The target is ketoisovalerate oxidoreductase subunit VorC: MSKSDKKEPYPVINILECKACGRCLLACPKGVLSMSEELNERGYHYVVYKGEGCSGCANCFYTCPEPLAIEIHIPLKEEKAE

The starting antibody Fv, numbered sequentially along each chain: VH: QVQLQESGPGLVKPSETLSLTCTVSGGSISNDYYYWGWIRQPPGKGLEWIGSINYNGFELYNPSLKSRVTISVDTSKNQFSLKMNSMTAADTAVYYCARVPVRLLSIRNSRLRDYLDYWGQGTLVTVSS VL: QSALTQPPSVSGAPGQRVAISCTGSSANIGYRYAVHWYQQLPRTAPKLLIYGNSNRASGVPDRFSGSQSGTSASLVITGLQPEDEADYFCQSFDKSQNSTVFGTGTKVTVL

Predicted starting complex, target first:
């Protein structure tokens, strides 16, 4: 994978924790999330990331009622001191 | 350096609406990496989160207050605001605005949310007839 | 009923170590929601001290440290100084209330 070290923020979805409430889609200002056509093992059309375009605002993380379903990865060299 | 300053009336009559504004200086409110929050503290008591907003207008509220609270943002004035309806004596408190960073580091199992790195000085709001 | 409980007060002489507990539940600290700590000097706004369980905010001396274990967290002040006399609050998100919550607060008195 020549670009395994992503430079932009991205959401990470835990497929089995998603219960398809759709709140994260409505909260995303960049429109980079959608519902899968497939079901997870618990019968939900889980959310999927388009693969690009996330700005790192974390709206999806904050709105999700399942706290383990979505994380935001922000690839920075060091923690901000500000 | 980012600074936050609350403004608004210090006295509100029972059943009326509180309206407060927080002015942000030394930095822009139009930033994907911050939320802007309201917190209150009754005299001599603990802290209660009211809600927060980002510059895109995405709102988060304390469910116990949500029915009477509205938070809004005005990016052109670099401000965000709090309205709280149906004020009672129990709502007498110091009201603070604050900045909430989005976590900028990639961290496994991170449930890092809602920490408040810069606070305004606070404004006392008394609800009295 | 507060979701995060702290002792109402602790005291120590200058140079001593004090510890402040923050007792939560499986709905907050025990669900791995990070704990944050604030110092509130008399008649001032709270100031961020520790975030993410153990990370010191900018400008905070290393005699302040935080930790988390199970459903509880702890703030430790070593080398206690007169200027450390303040109220201290913990904070964590609570899944059952769907809200971030603050601890009951601890007054630190320097003898």
């Amino acid at each position: 994978m020549s670009k395994s070290d992503k430079k932009e923020p991205y959401p990470v979805i835990n497929i089995l924790e998603c219960k398809a409430c759709g709140r994260c889609l409505l909260a995303c200002p960049k429109g980079v999330l959608s519902m899968s056509e497939e079901l997870n093992e618990r019968g939900y059309h889980y959310v999927v990331y388009k693969g690009e375009g996330c700005s790192g605002c974390a709206n999806c993380f904050y709105t999700c009622p399942e706290p383990l379903a979505i994380e935001i990865h922000i690839p920075l060299k060091e923690e901000k001191a500000e | 350096q980012v600074q936050l300053q609350e403004s608004g009336p210090g006295l509100v009559k029972p059943s009326e609406t509180l309206s407060l504004t927080c002015t942000v200086s030394g930095g822009s409110i139009s930033n994907d990496y911050y939320y802007w929050g309201w917190i209150r503290q009754p005299p001599g008591k603990g802290l209660e989160w009211i809600g927060s907003i980002n510059y895109n207008g995405f709102e988060l509220y304390n469910p116990s207050l949500k029915s009477r609270v509205t938070i809004s943002v005005d990016t052109s004035k670099n401000q965000f605001s709090l309205k709280m309806n149906s004020m009672t004596a129990a709502d007498t408190a110091v009201y603070y605005c604050a900045r909430v960073p989005v976590r900028l580091l990639s961290i496994r199992n991170s449930r890092l949310r809602d920490y408040l790195d810069y606070w305004g000085q606070g404004t006392l709001v008394t609800v009295s007839s | 009923q507060s979701a995060l409980t702290q002792p109402p007060s602790v005291s120590g002489a200058p140079g001593q170590r004090v510890a402040i507990s923050c007792t939560g539940s499986s709905a907050n600290i025990g669900y791995r929601y990070a704990v944050h700590w604030y110092q509130q000097l008399p008649r001032t706004a709270p100031k961020l001290l520790i975030y993410g369980n153990s990370n010191r905010a900018s400008g905070v001396p290393d005699r302040f440290s935080g930790s988390q274990s199970g459903t509880s967290a702890s703030l430790v002040i070593t080398g206690l100084q007169p200027e450390d006399e303040a109220d201290y609050f913990c904070q964590s998100f609570d899944k059952s209330q769907n809200s971030t919550v603050f601890g009951t607060g601890t007054k630190v008195t320097v003898l």

All structures and binding changes here are computed predictions, and none has been confirmed by measurement.

Step 1 changes N to Y at heavy position 56, in CDR-H2, where the asparagine grazes target P29. Does this raise predicted binding? It does, and this becomes the best design so far. The tyrosine rests against P29, although heavy D32, Y33 and V102 lose packing with target G56 to A58. A broad aromatic ring probably covers the proline better than a small amide can.

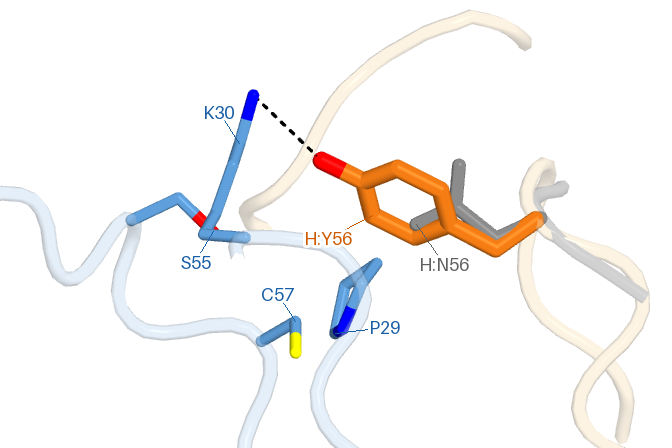
Heavy N to Y at position 56 near target P29, K30, S55 and C57, with the old side chain gray, the new one orange and target residues blue. Throughout, dashed lines are the polar contacts of just the one model drawn; the description keeps to bonds found in a majority of the models.

Step 2 changes heavy N to V at position 54 and R to K at 113. N54 hydrogen-bonds to target N59, and R113 brushes target Y62. Does the modelled binder become less sticky? Yes, and the pair is dropped. The binder repositions, K113 skims target E79 to A81, and heavy Y56 now bonds to N59. Valine cannot supply that hydrogen bond, a plausible cost, though either mutation could be responsible.

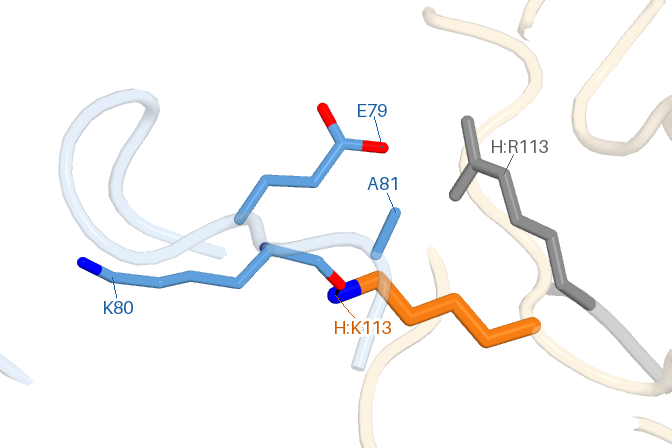
Heavy R to K at position 113 near target E79, K80 and A81, with the old binder laid onto the new pose.

Step 3 changes heavy L to V at position 105, L to I at 112 and Y to D at 118, plus light Y to R at 51. L112 lies against target F61 and Y62, L105 grazes target L76, and neither tyrosine holds a contact. Is a gain in affinity predicted? No, it is about unchanged, and none is kept. The binder settles differently, with the new heavy residues off the target and light R51 just reaching target K80. The contacts do not explain why losing the L112 packing costs so little.

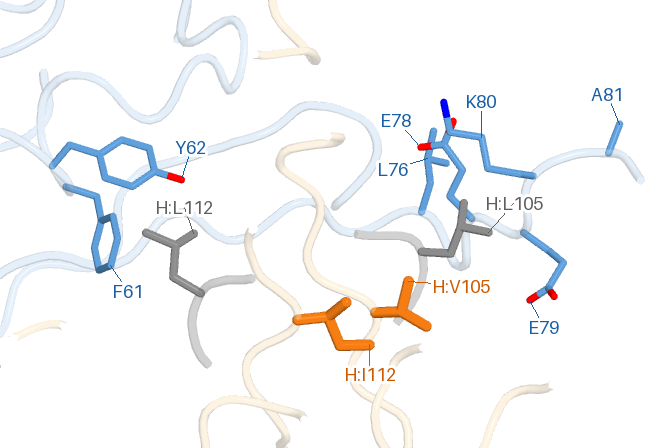
Heavy L to V at position 105 and L to I at 112, with target F61, Y62, L76 and E78 to A81.

Step 4 changes heavy Y to D at position 56, L to Y at 105 and I to S at 107, plus light N to D at 98. The old residues respectively cover target P29, graze L76, lean on H73 and hydrogen-bond to the Y62 backbone. Does computed binding rise? No, it falls sharply, and the set is rejected. No reliable placement emerges, so there are no new contacts to read. Trading nonpolar surface for polar and charged groups may be the trouble.

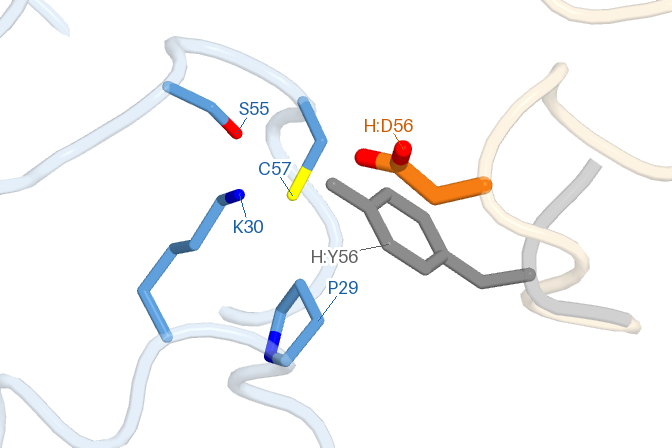
Heavy Y to D at position 56, with target P29, K30, S55 and C57.

Step 5 changes V to L at heavy position 102, in CDR-H3, which lightly touches target G56, C57, A58 and I74. Is the variant predicted to be less sticky? No, about equally sticky, and valine stays. Leucine only brushes C57, A58, Y62 and I74, so the extra carbon apparently finds no snug pocket.

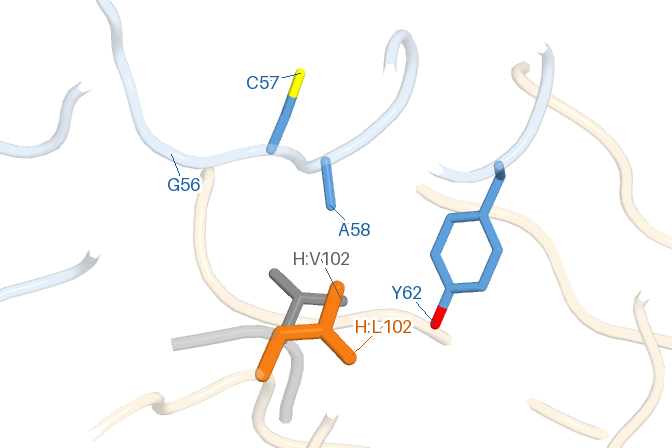
Heavy V to L at position 102, with target G56, C57, A58 and Y62.

Step 6 changes heavy Y to N at position 56, L to P at 104 and N to Y at 109, plus light T to L at 100. Y56 covers target P29, L104 grazes target E79, and the others have no lasting partner. Do these mutations gain affinity in the model? No, they reduce it and are discarded. Heavy N56 still meets P29, P104 sits against target H73 and I74, and light R32 gains a salt bridge to target E71. Giving up the ring from step 1 may outweigh these additions.

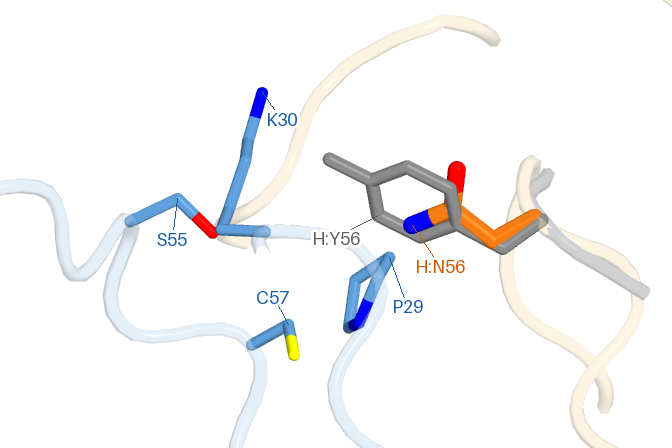
Heavy Y to N at position 56, with target P29, K30, S55 and C57.

Step 7 changes heavy S to G at position 110, in CDR-H3, and light A to P at 57, in CDR-L2. Neither residue holds a target contact. Does the pair raise predicted binding? It does, and both carry forward. G110 just reaches target E71, while light P57 stays clear. Heavy V102 now meets target Y62, and L104 meets E71 and I72. Glycine may let the loop settle closer, but its effect cannot be separated from the proline's.

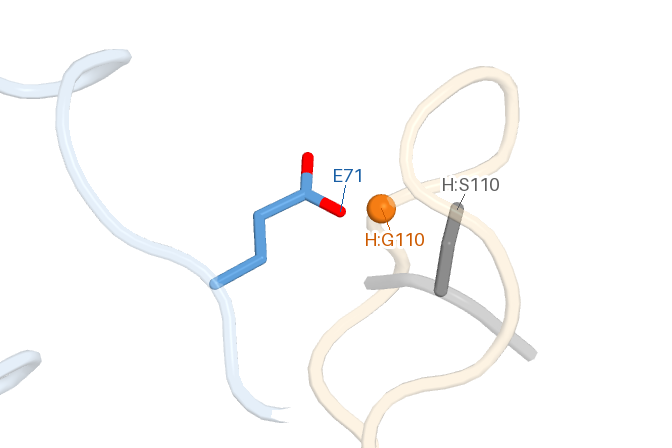
Heavy S to G at position 110, with target E71.

Step 8 changes heavy Y to L at position 34 and L to I at 104, plus light Y to F at 51 and N to R at 98. L104 lies against target E71 and I72, N98 bonds to the target Y62 backbone, and the tyrosines skim target E82 and E79. Does the modelled binder lose stickiness? Yes, and the set is dropped. I104 and R98 make only glancing contacts, and L34 and F51 hold none. Heavy D114 gains a bond to Y62, but looser packing and the lost backbone bond probably count for more.

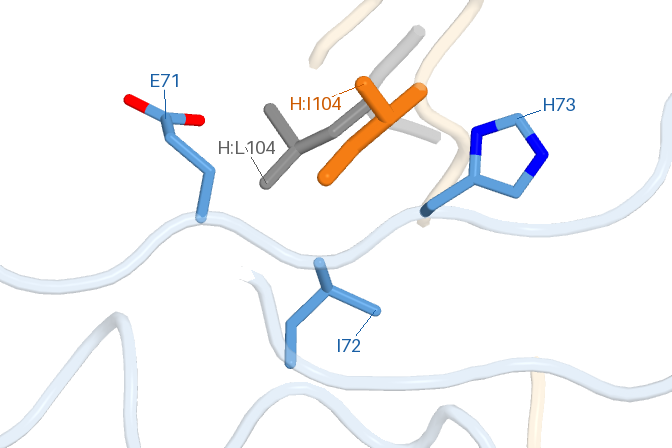
Heavy L to I at position 104, with target E71, I72 and H73.

Step 9 changes only Y to D at heavy position 56, whose ring now rests on target P29 and C57. Is this predicted to be a gain-of-affinity mutation? No, affinity drops steeply, and tyrosine stays. Aspartate scarcely reaches P29, the binder moves, and heavy D32 and Y33 lose their hold on target S55, P9 and I74. A short, charged side chain seems ill suited to this nonpolar patch, which could also account for much of step 4.

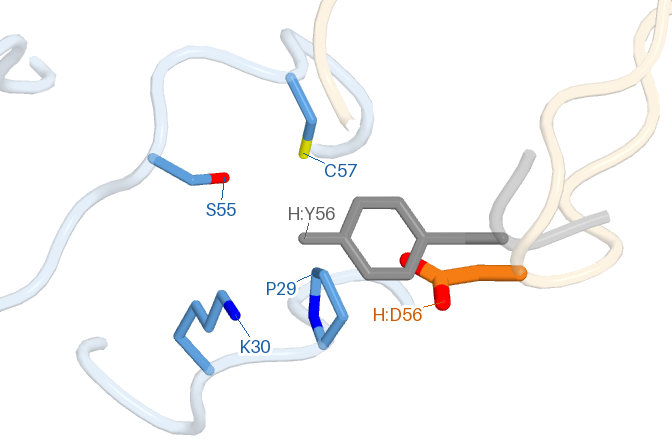
Heavy Y to D at position 56, with target P29, K30, S55 and C57.

Step 10 changes only Y to R at light position 51, a framework site that brushes target E79. Does computed binding rise? It stays flat, and the mutation is not kept. Arginine does form a salt bridge with E79, but such a pair may barely repay the cost of shedding water from both charges.

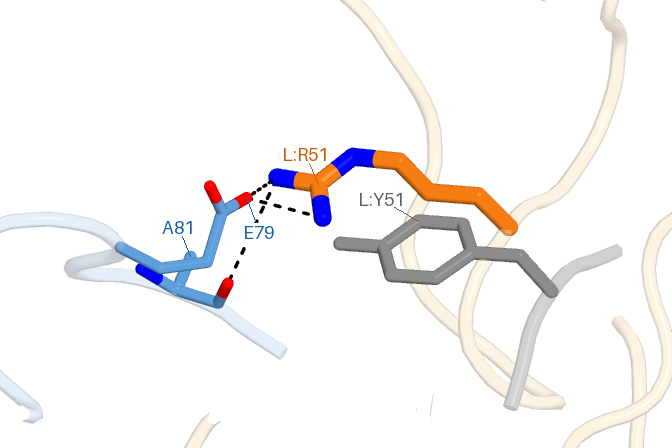
Light Y to R at position 51, with target E79 and A81.

Step 11 changes heavy Y to V at position 35 and light K to W at 95. Y35, in CDR-H1, bonds to target N59 and the C57 backbone and leans on Y62. K95, in CDR-L3, bonds to the backbone of target F61, Y62 and C64 and lies along P67. Is the variant expected to be less sticky? Yes, much less, and it is rejected. The binder shifts, V35 only grazes Y62, and W95 loses touch. Neither replacement can reproduce the old hydrogen bonds, the likely cause, though their shares are unknown.

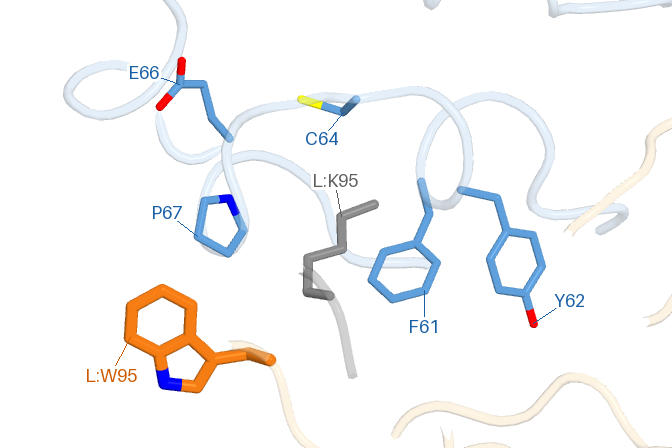
Light K to W at position 95, with target F61, Y62, C64, E66 and P67.

Step 12 changes heavy Y to P at position 56, F to M at 58 and L to F at 105, plus light R to L at 32. Y56 covers target P29 and C57, F58 covers N59, Y62 and T63, L105 grazes H73 and L76, and R32 pairs with E71. Does predicted affinity improve? No, it declines, and none is kept. P56 loses target C57, M58 loses T63, and L32 trades the salt bridge for contact with L68. The backbone of F105 bonds to target H73, but that probably cannot offset removing both CDR-H2 rings.

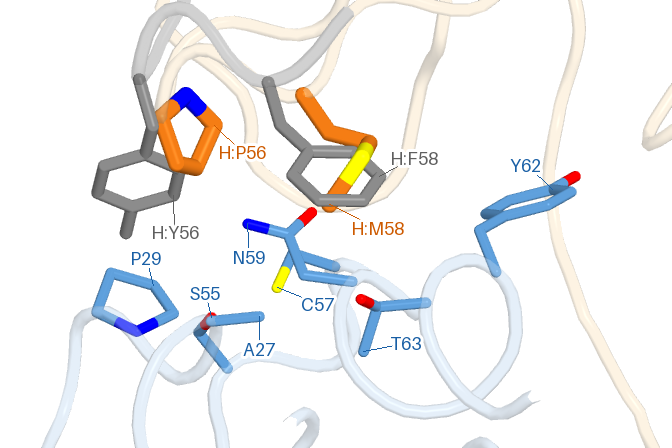
Heavy F to M at position 58 and Y to P at 56, with target P29, C57, N59, Y62 and T63.

Step 13 changes heavy N to L at position 54 and L to F at 60, both in CDR-H2. N54 bonds to target N59, and L60 touches target Y62. Does modelled binding go up? No, it falls sharply, and the pair is dropped. The model finds no trustworthy arrangement. As in step 2, a nonpolar residue replaces a partner of N59, and the larger phenylalanine might also crowd Y62.

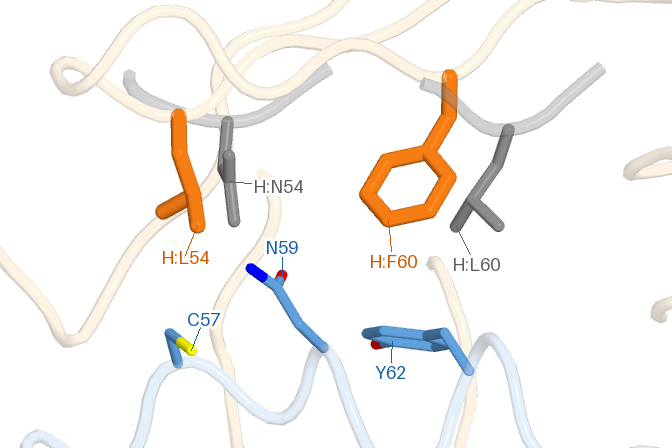
Heavy N to L at position 54 and L to F at 60, with target C57, N59 and Y62.

Step 14 changes heavy L to S at position 104, R to L at 113 and D to S at 114, plus light Y to L at 31. L104 rests on target E71 and I72, R113 has no lasting partner, D114 brushes target Y62, and Y31 lies against target P67. Is the variant predicted to be less sticky? No, it becomes stickier, and all four carry forward. S104 bonds to the target I74 backbone and S114 to Y62, while L113 stays clear and L31 skims target P67 and L68. The small hydroxyl groups plausibly repay the lost packing, although no mutation is tested alone.

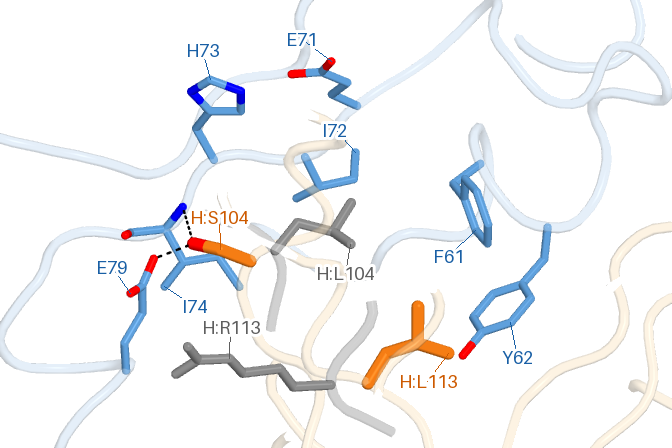
Heavy L to S at position 104 and R to L at 113, with target F61, Y62, E71 to I74 and E79.

Step 15 changes heavy P to S at position 101 and G to R at 110, neither of which holds a contact in the best design so far. Is affinity expected to improve? No, it is about the same, and neither is kept. S101 stays off the target, and R110 brushes target Y10, V12 and E71 to H73. Such light touches apparently add little.

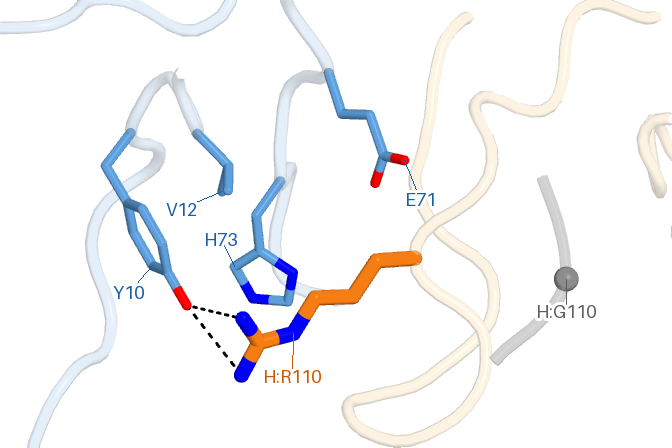
Heavy G to R at position 110 near target Y10, V12, E71 and H73, with the old binder laid onto the new pose.

The best design overall comes from step 14 and combines the mutations of steps 1, 7 and 14. It is predicted to bind far better than the start, with moderate confidence in its interface. Its sequence is: VH: QVQLQESGPGLVKPSETLSLTCTVSGGSISNDYYYWGWIRQPPGKGLEWIGSINYYGFELYNPSLKSRVTISVDTSKNQFSLKMNSMTAADTAVYYCARVPVRSLSIRNGRLLSYLDYWGQGTLVTVSS VL: QSALTQPPSVSGAPGQRVAISCTGSSANIGLRYAVHWYQQLPRTAPKLLIYGNSNRPSGVPDRFSGSQSGTSASLVITGLQPEDEADYFCQSFDKSQNSTVFGTGTKVTVL

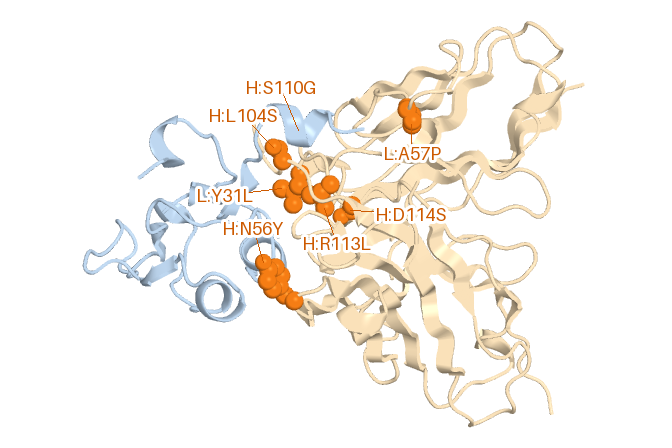
The final complex, with the target pale blue, the binder pale orange and side chains that differ from the start as orange spheres.

The predictions favor a binder that surrounds target C57 to C64 with rings and well-placed hydrogen bonds. The clearest preference is for tyrosine at heavy 56, over target P29 and C57. Target N59 appears to want polar partners, supplied by heavy Y35 and N54. Target F61 and Y62 take aromatic or nonpolar cover from heavy F58 and L60 and light Y33 and F93, while the nearby target backbone accepts bonds from light K95 and N98. In CDR-H3, serines at heavy 104 and 114 suit the target I74 backbone and Y62. Apart from heavy 56, these preferences rest on grouped mutations or modelled contacts alone.

The predictions argue against aspartate at heavy 56 and against nonpolar replacements at heavy 35, heavy 54 or light 95. Extra bulk at heavy 102 and a salt bridge to target E79 bring no computed gain.